Redesigning a nanobody against a cupin protein

The target is a cupin domain-containing protein from an Anaerolineae bacterium: MSSSAASPYLLFPDLLDLTVEPPQESIISRTLTKDDQLNVTLFSFAAGQALTDHSAASTAIIHILDGEAVIGLGDEKFDLKAGAWIRMEPRLTHSVFATTSLKMLLILLPKTAALKES

The starting nanobody, numbered sequentially along its chain, is: QVKLEESGGGLVQAGGSLRLSCAASERTSSTDAMAWFRQAPGAEREFVAVIELDVEYTYYADSVKGRFTISRDNAKVTVYLQMNNLKREDTAVYFCAVGEDWLKFIQGQGDDYWGQGTQVTVSS

Every structure and effect on binding here is a computed prediction, with nothing measured.

1. Problem: The binder's Glu56, in CDR2, rests on target Ala57 and shares a backbone hydrogen bond with it. Its Leu103, in CDR3, packs against target Ile27, Ile28, Ser29 and Phe43. Is E56L with L103W predicted to be deleterious? Solution: Yes, severely. No reliable complex emerges. Tryptophan may be too bulky for this largely hydrophobic patch, though either replacement could be responsible. The starting design remains the template.

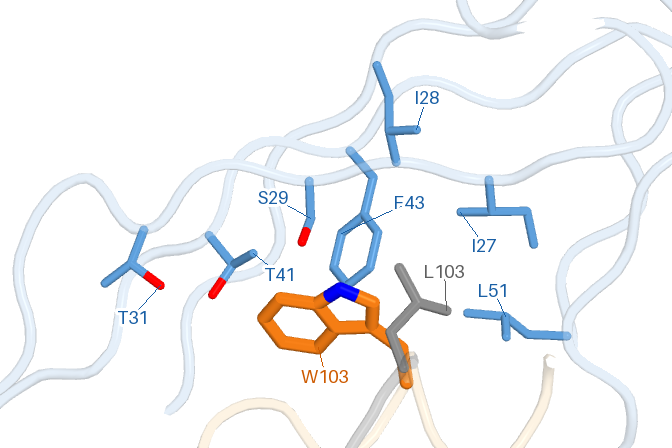
L103W near target Ile27, Ser29 and Phe43, with the old side chain gray, the new one orange and target residues blue. In every panel, a dashed line is a polar contact in that particular model; the discussion ignores those that don't recur across predictions.

2. Problem: The binder's Asp32, in CDR1, forms a salt bridge with target Lys34. Its Val55, in CDR2, shares a backbone hydrogen bond with target Ala57 and contacts Ser58, Leu108 and Pro110. Does D32K with V55I gain affinity? Solution: No, predicted affinity falls. Lys32 finds no stable partner, probably because it puts a positive charge near another. Ile55 keeps target Leu108 and Pro110 but loses Ser58 and the backbone bond.

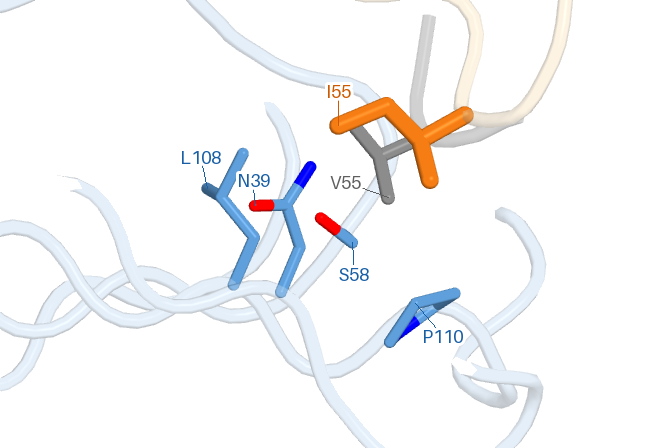
V55I beside target Ser58, Leu108 and Pro110.

3. Problem: V55I now accompanies L103Y, changing the binder's contacts with target Leu108 and Pro110 and with the Phe43 patch. Is this candidate stronger or weaker than the template? Solution: Much weaker in the prediction, with no trustworthy pose. Since candidate 2 stays docked with Ile55, suspicion falls on tyrosine, which is larger and more polar than leucine.

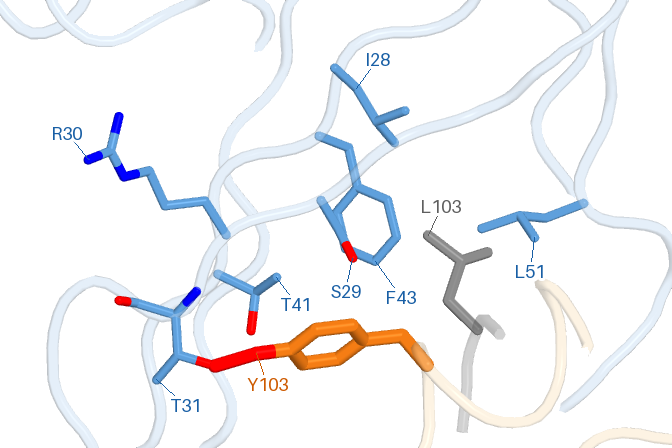
L103Y among target Ile28, Ser29 and Phe43.

4. Problem: The binder's Tyr59, in CDR2, packs on target Leu51, Thr52 and His54 and hydrogen-bonds to both the side chain and backbone of Thr52. Is trimming it and the binder's Leu103 on the Phe43 patch, through Y59A and L103A, deleterious? Solution: Yes, the predicted loss is large, and docking becomes uncertain. Two methyl groups probably cannot cover these surfaces, and alanine has no hydroxyl to offer target Thr52.

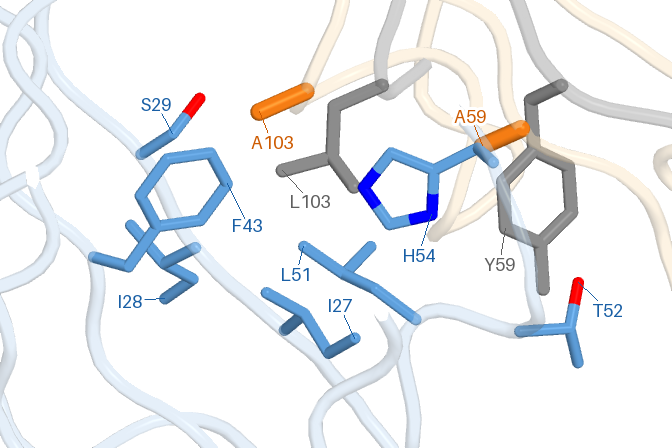
Y59A and L103A with target Phe43, Leu51, Thr52 and His54.

5. Problem: The binder's Asp101, in CDR3, only grazes target Ser29, which its Leu103 packs against. Does D101P with L103W raise affinity? Solution: No, computed affinity drops sharply, and the binder cannot be placed with confidence. Proline may distort the loop, but a second setback with Trp103 also fits the idea of crowding.

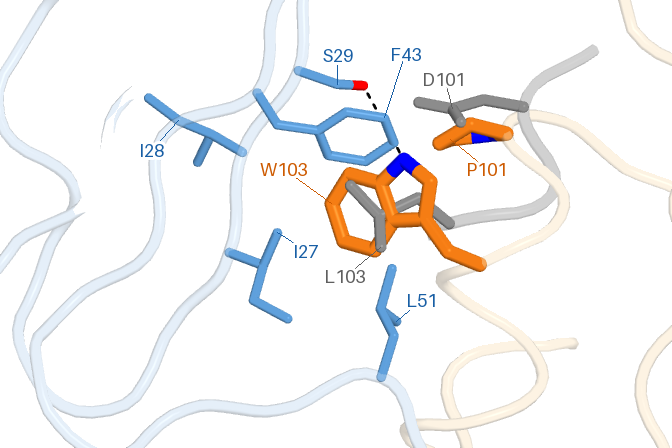
L103W and D101P near target Ile27, Ser29 and Phe43.

6. Problem: The binder's Thr58, in CDR2, hydrogen-bonds to the backbone of target Ser55, while its Leu103 covers target Ile27 and Phe43. Does T58D with L103E make a stronger or weaker binder? Solution: A far weaker one is predicted, without a dependable pose. Burying a carboxylate against nonpolar side chains is likely costly, although Asp58 may contribute too.

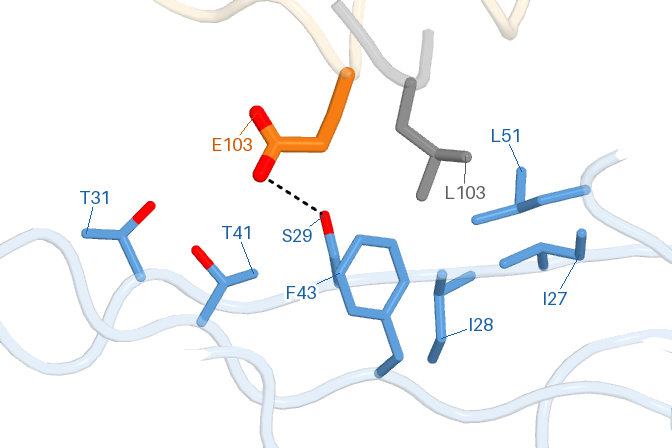
L103E facing target Ile27, Ile28 and Phe43.

7. Problem: The binder's Tyr57, in CDR2, hydrogen-bonds to target His54 and packs on His54, Ala56, Leu106 and Leu108. Next to it, Glu56 lies against target Ala57. Is E56D with Y57M deleterious? Solution: No, it is predicted to be advantageous. Asp56 merely brushes target Ser55, Ala56, Ala57 and Arg91, and Met57 packs only on His54 and Ala56. Fewer contacts do not explain the gain, though slimmer side chains might let the loop settle more comfortably. This candidate becomes the template, carrying both replacements.

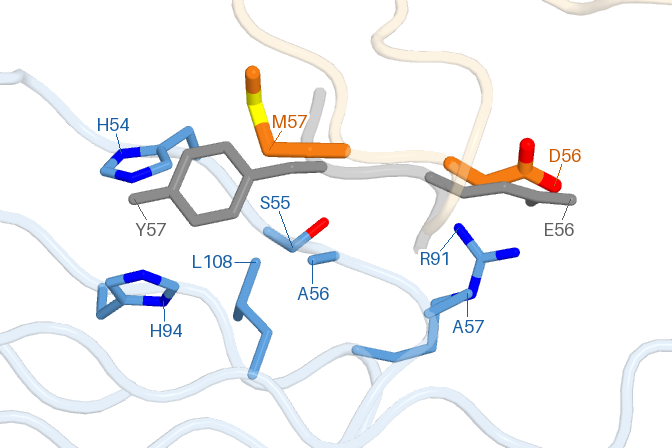
Y57M and E56D beside target His54, Ala56, Ala57 and Arg91.

8. Problem: The binder's Asp56 lies lightly against the target loop around Ala57. Its Gln107, in CDR3, packs on target Ile27 and hydrogen-bonds to that residue's backbone. Does D56E with Q107R improve affinity? Solution: No, modelled affinity declines. Glu56 regains its packing on target Ala57, while Arg107 leaves Ile27 for Ser26. The lost backbone bond is a plausible cause, but undoing E56D may matter as well.

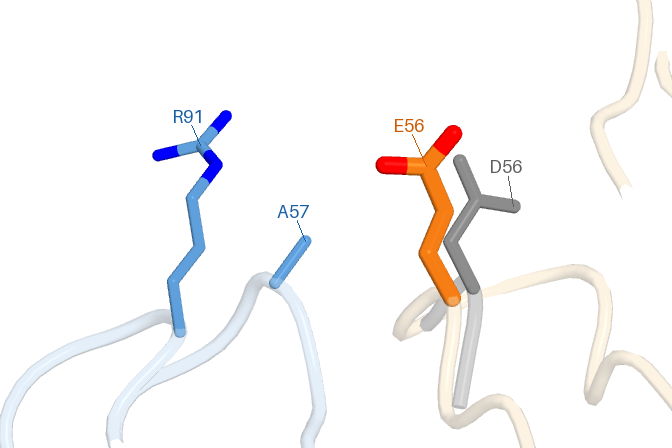
D56E near target Ala57 and Arg91.

9. Problem: The binder's Thr58 pairs its backbone with that of target Ser55, and its Leu103 still occupies the Phe43 patch. Is the candidate with T58I and L103Y stronger or weaker than the template? Solution: Much weaker, by prediction. Ile58 preserves the pairing, and Tyr103 keeps leucine's partners while adding a hydrogen bond to the backbone of target Ser29. The binder's Trp102, however, loses target Phe43. The ring may disturb its neighbor, but the contacts hardly explain so large a drop.

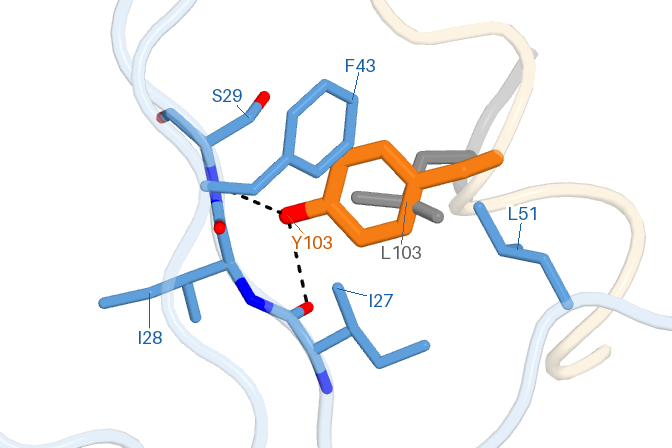
L103Y against target Ile27, Ser29 and Phe43.

10. Problem: The binder's Asp54, in CDR2, forms a salt bridge with target Lys34, and its Met57 packs on target His54 and Ala56. Is D54Q with M57T deleterious? Solution: No, predicted binding improves. Gln54 packs on target Lys34 and Pro110 and hydrogen-bonds to Asn39 and the backbone of Asp35. Thr57 makes only glancing contact, the binder's Val55 gains target Pro110, and its Trp102 lets go of target Phe43 and Leu51. The longer, neutral amide may suit a site with an acidic residue beside the lysine, though the two replacements cannot be separated. Both enter the new template.

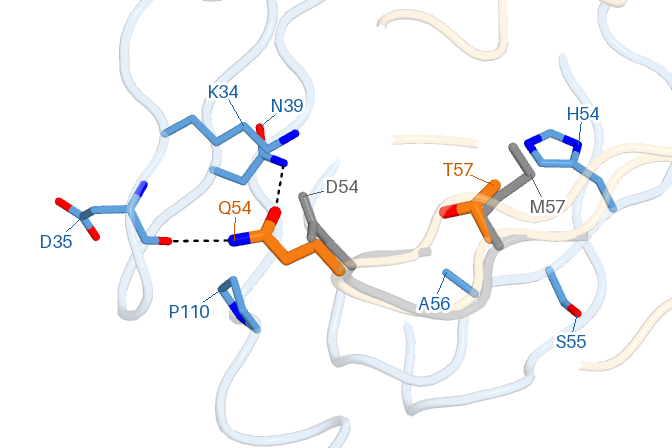
D54Q and M57T with target Lys34, Asp35, Asn39 and His54.

11. Problem: The binder's Asp32 still pairs with target Lys34, and its Tyr59 hydrogen-bonds to target Thr52 while packing on Leu51 and His54. Does D32K with Y59F gain affinity? Solution: No, predicted affinity falls steeply, and no convincing pose remains. D32K is part of a milder loss in candidate 2, so the missing tyrosine hydroxyl may add to the damage, although the template has since changed.

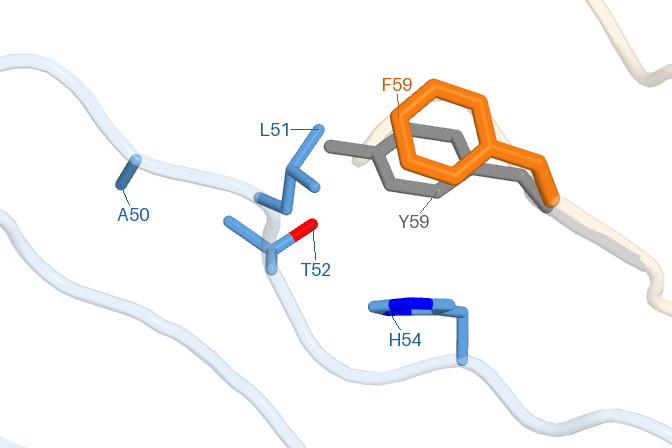
Y59F, laid onto the template's pose, beside target Leu51, Thr52 and His54.

12. Problem: Y59W and L103F enlarge the binder's side chains at target Thr52 and at the Phe43 patch. Is the result stronger or weaker than the template? Solution: Far weaker in the calculation, with its placement unresolved. Both residues stay hydrophobic, so the likely trouble is shape, together with the loss of the hydroxyl at position 59.

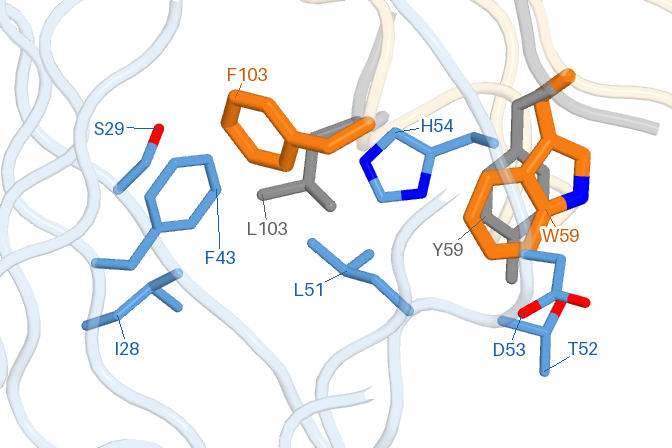
L103F and Y59W near target Phe43, Leu51 and Thr52.

13. Problem: Y59T shortens the binder's side chain on target Leu51, Thr52 and His54, and L103I moves the branch point of the one on target Ile27, Ile28, Ser29 and Phe43. Is this pair deleterious? Solution: Yes, markedly so in the prediction. Thr59 keeps target His54 but bonds to the backbone of Asp53 instead of Thr52, and the binder's framework Lys65 loses its bonds to both. Ile103 trades target Ile28 and Ser29 for Leu51. Retaining a hydroxyl and a leucine-sized group seems insufficient without the original reach and shape.

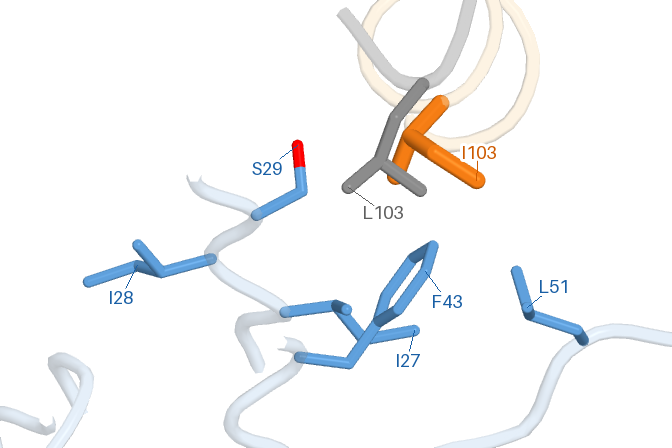
L103I among target Ile27, Phe43 and Leu51.

14. Problem: The binder's Val55 sits against target Ser58, Leu108 and Pro110, and its Thr57 skims target His54, Ser55 and Ala56. Does V55L with T57M increase affinity? Solution: No, expected affinity is greatly reduced. Met57 packs on target His54 and Ala56 again. Leu55 keeps the backbone bond to target Ala57 but exchanges Ser58 for Asn39, while the binder's Gln54 loses target Asn39 and Pro110. Leucine may be displacing the glutamine, though restoring methionine could also cost something.

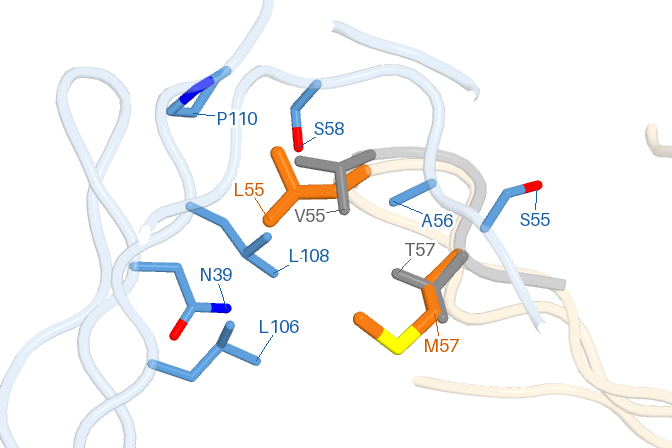
V55L and T57M with target Asn39, Ala56, Leu108 and Pro110.

15. Problem: The binder's Glu52, in CDR2, starts out in a salt bridge with target Lys34 but now scarcely reaches it. Its Tyr59 holds target Thr52. Does E52A with Y59I give a stronger or weaker binder? Solution: A much weaker one is predicted, in a different pose. Ala52 has no lasting contact, and Ile59 lands on target Ile27. The tyrosine's hydrogen bonds may help fix the binder's orientation.

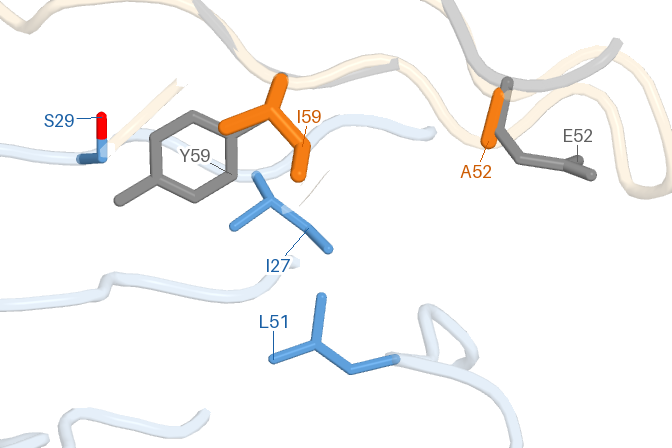
Y59I and E52A near target Ile27, Ser29 and Leu51, with the old binder laid onto the new pose.

16. Problem: The binder's Asp56 and Thr57 only skirt the target loop from His54 to Ala57. Is D56N with T57D deleterious? Solution: Yes, the computed penalty is large. Asn56 grazes target Ala57, and Asp57 packs on target Ala56. These small shifts leave the result unexplained, although moving the negative charge next to a nonpolar side chain may be unfavorable.

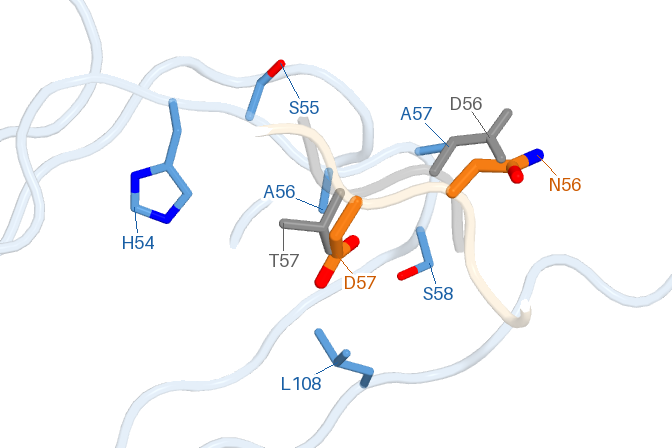
T57D and D56N along target His54, Ser55, Ala56 and Ala57.

17. Problem: D32E lengthens the binder's salt-bridge partner for target Lys34, and L103F replaces the leucine on the Phe43 patch. Does affinity rise? Solution: No, it is predicted to fall substantially. Glu32 keeps the bridge, Phe103 touches the same residues as leucine, and the binder's Trp102 regains target Leu51. The contacts reveal no cause, but the outcome matches every other candidate that replaces Leu103.

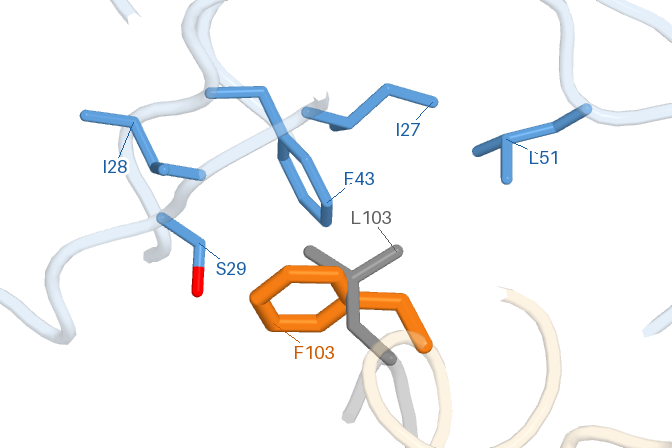
L103F against target Ile27, Ile28, Ser29 and Phe43.

18. Problem: D32L removes the binder's charge opposite target Lys34, and D101Y puts a ring where the binder just touches target Ser29. Is this candidate stronger or weaker than the template? Solution: Far weaker as modelled, with no credible docking. Leucine cannot form the salt bridge, and tyrosine may crowd the target strand, so either could explain the loss.

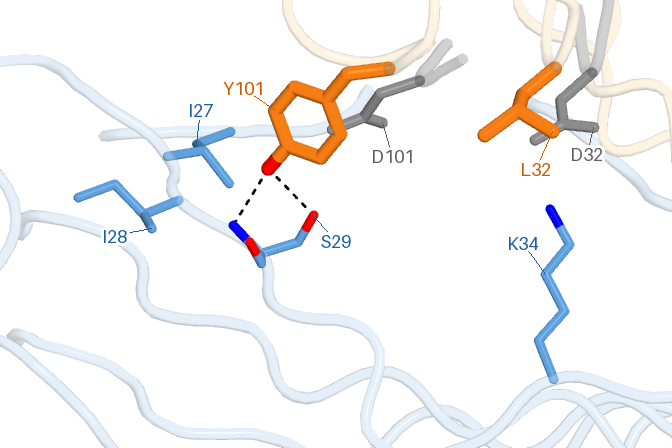
D101Y and D32L near target Ser29 and Lys34.

The best design is candidate 10, which carries D54Q, E56D and Y57T and is predicted to bind far better than the start, with a confidently modelled interface: QVKLEESGGGLVQAGGSLRLSCAASERTSSTDAMAWFRQAPGAEREFVAVIELQVDTTYYADSVKGRFTISRDNAKVTVYLQMNNLKREDTAVYFCAVGEDWLKFIQGQGDDYWGQGTQVTVSS

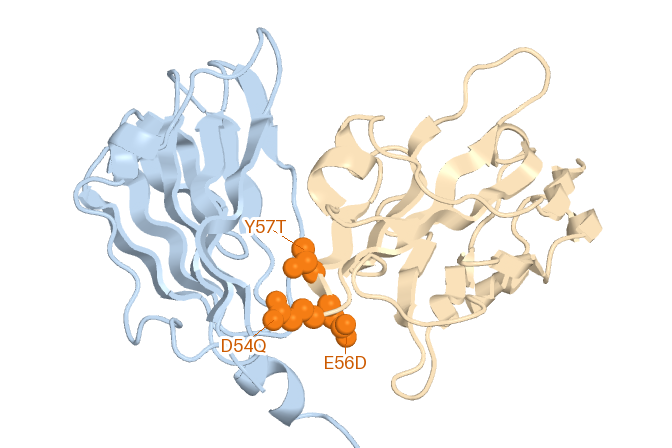
The whole final complex, with the target pale blue, the binder pale orange and side chains that differ from the start as orange spheres.

What does this target want from a binder? Because replacements come in pairs, each preference is an inference. The predictions favor leucine at binder position 103 on target Ile27, Ile28, Ser29 and Phe43, with Gln107 bonding to the backbone of target Ile27. They favor tyrosine at 59, whose ring covers target Leu51 and His54 and whose hydroxyl can reach Thr52, supported by the binder's framework Asp62 and Lys65. Around target Lys34, they favor aspartate at 32 for the salt bridge and glutamine at 54 for hydrogen bonds to target Asp35 and Asn39. A compact valine at 55 suits target Leu108 and Pro110, and the binder's Val55 and Thr58 pair their backbones with target Ala57 and Ser55. Between them, the small Asp56 and Thr57 need only light contact.

The predictions argue against resizing, rebranching or charging the binder's Leu103, removing the ring or hydroxyl of Tyr59, enlarging Val55, moving the acid from 56 to 57, or placing a positive or nonpolar side chain at 32. They favor a good fit at these few positions over simply touching more of the target.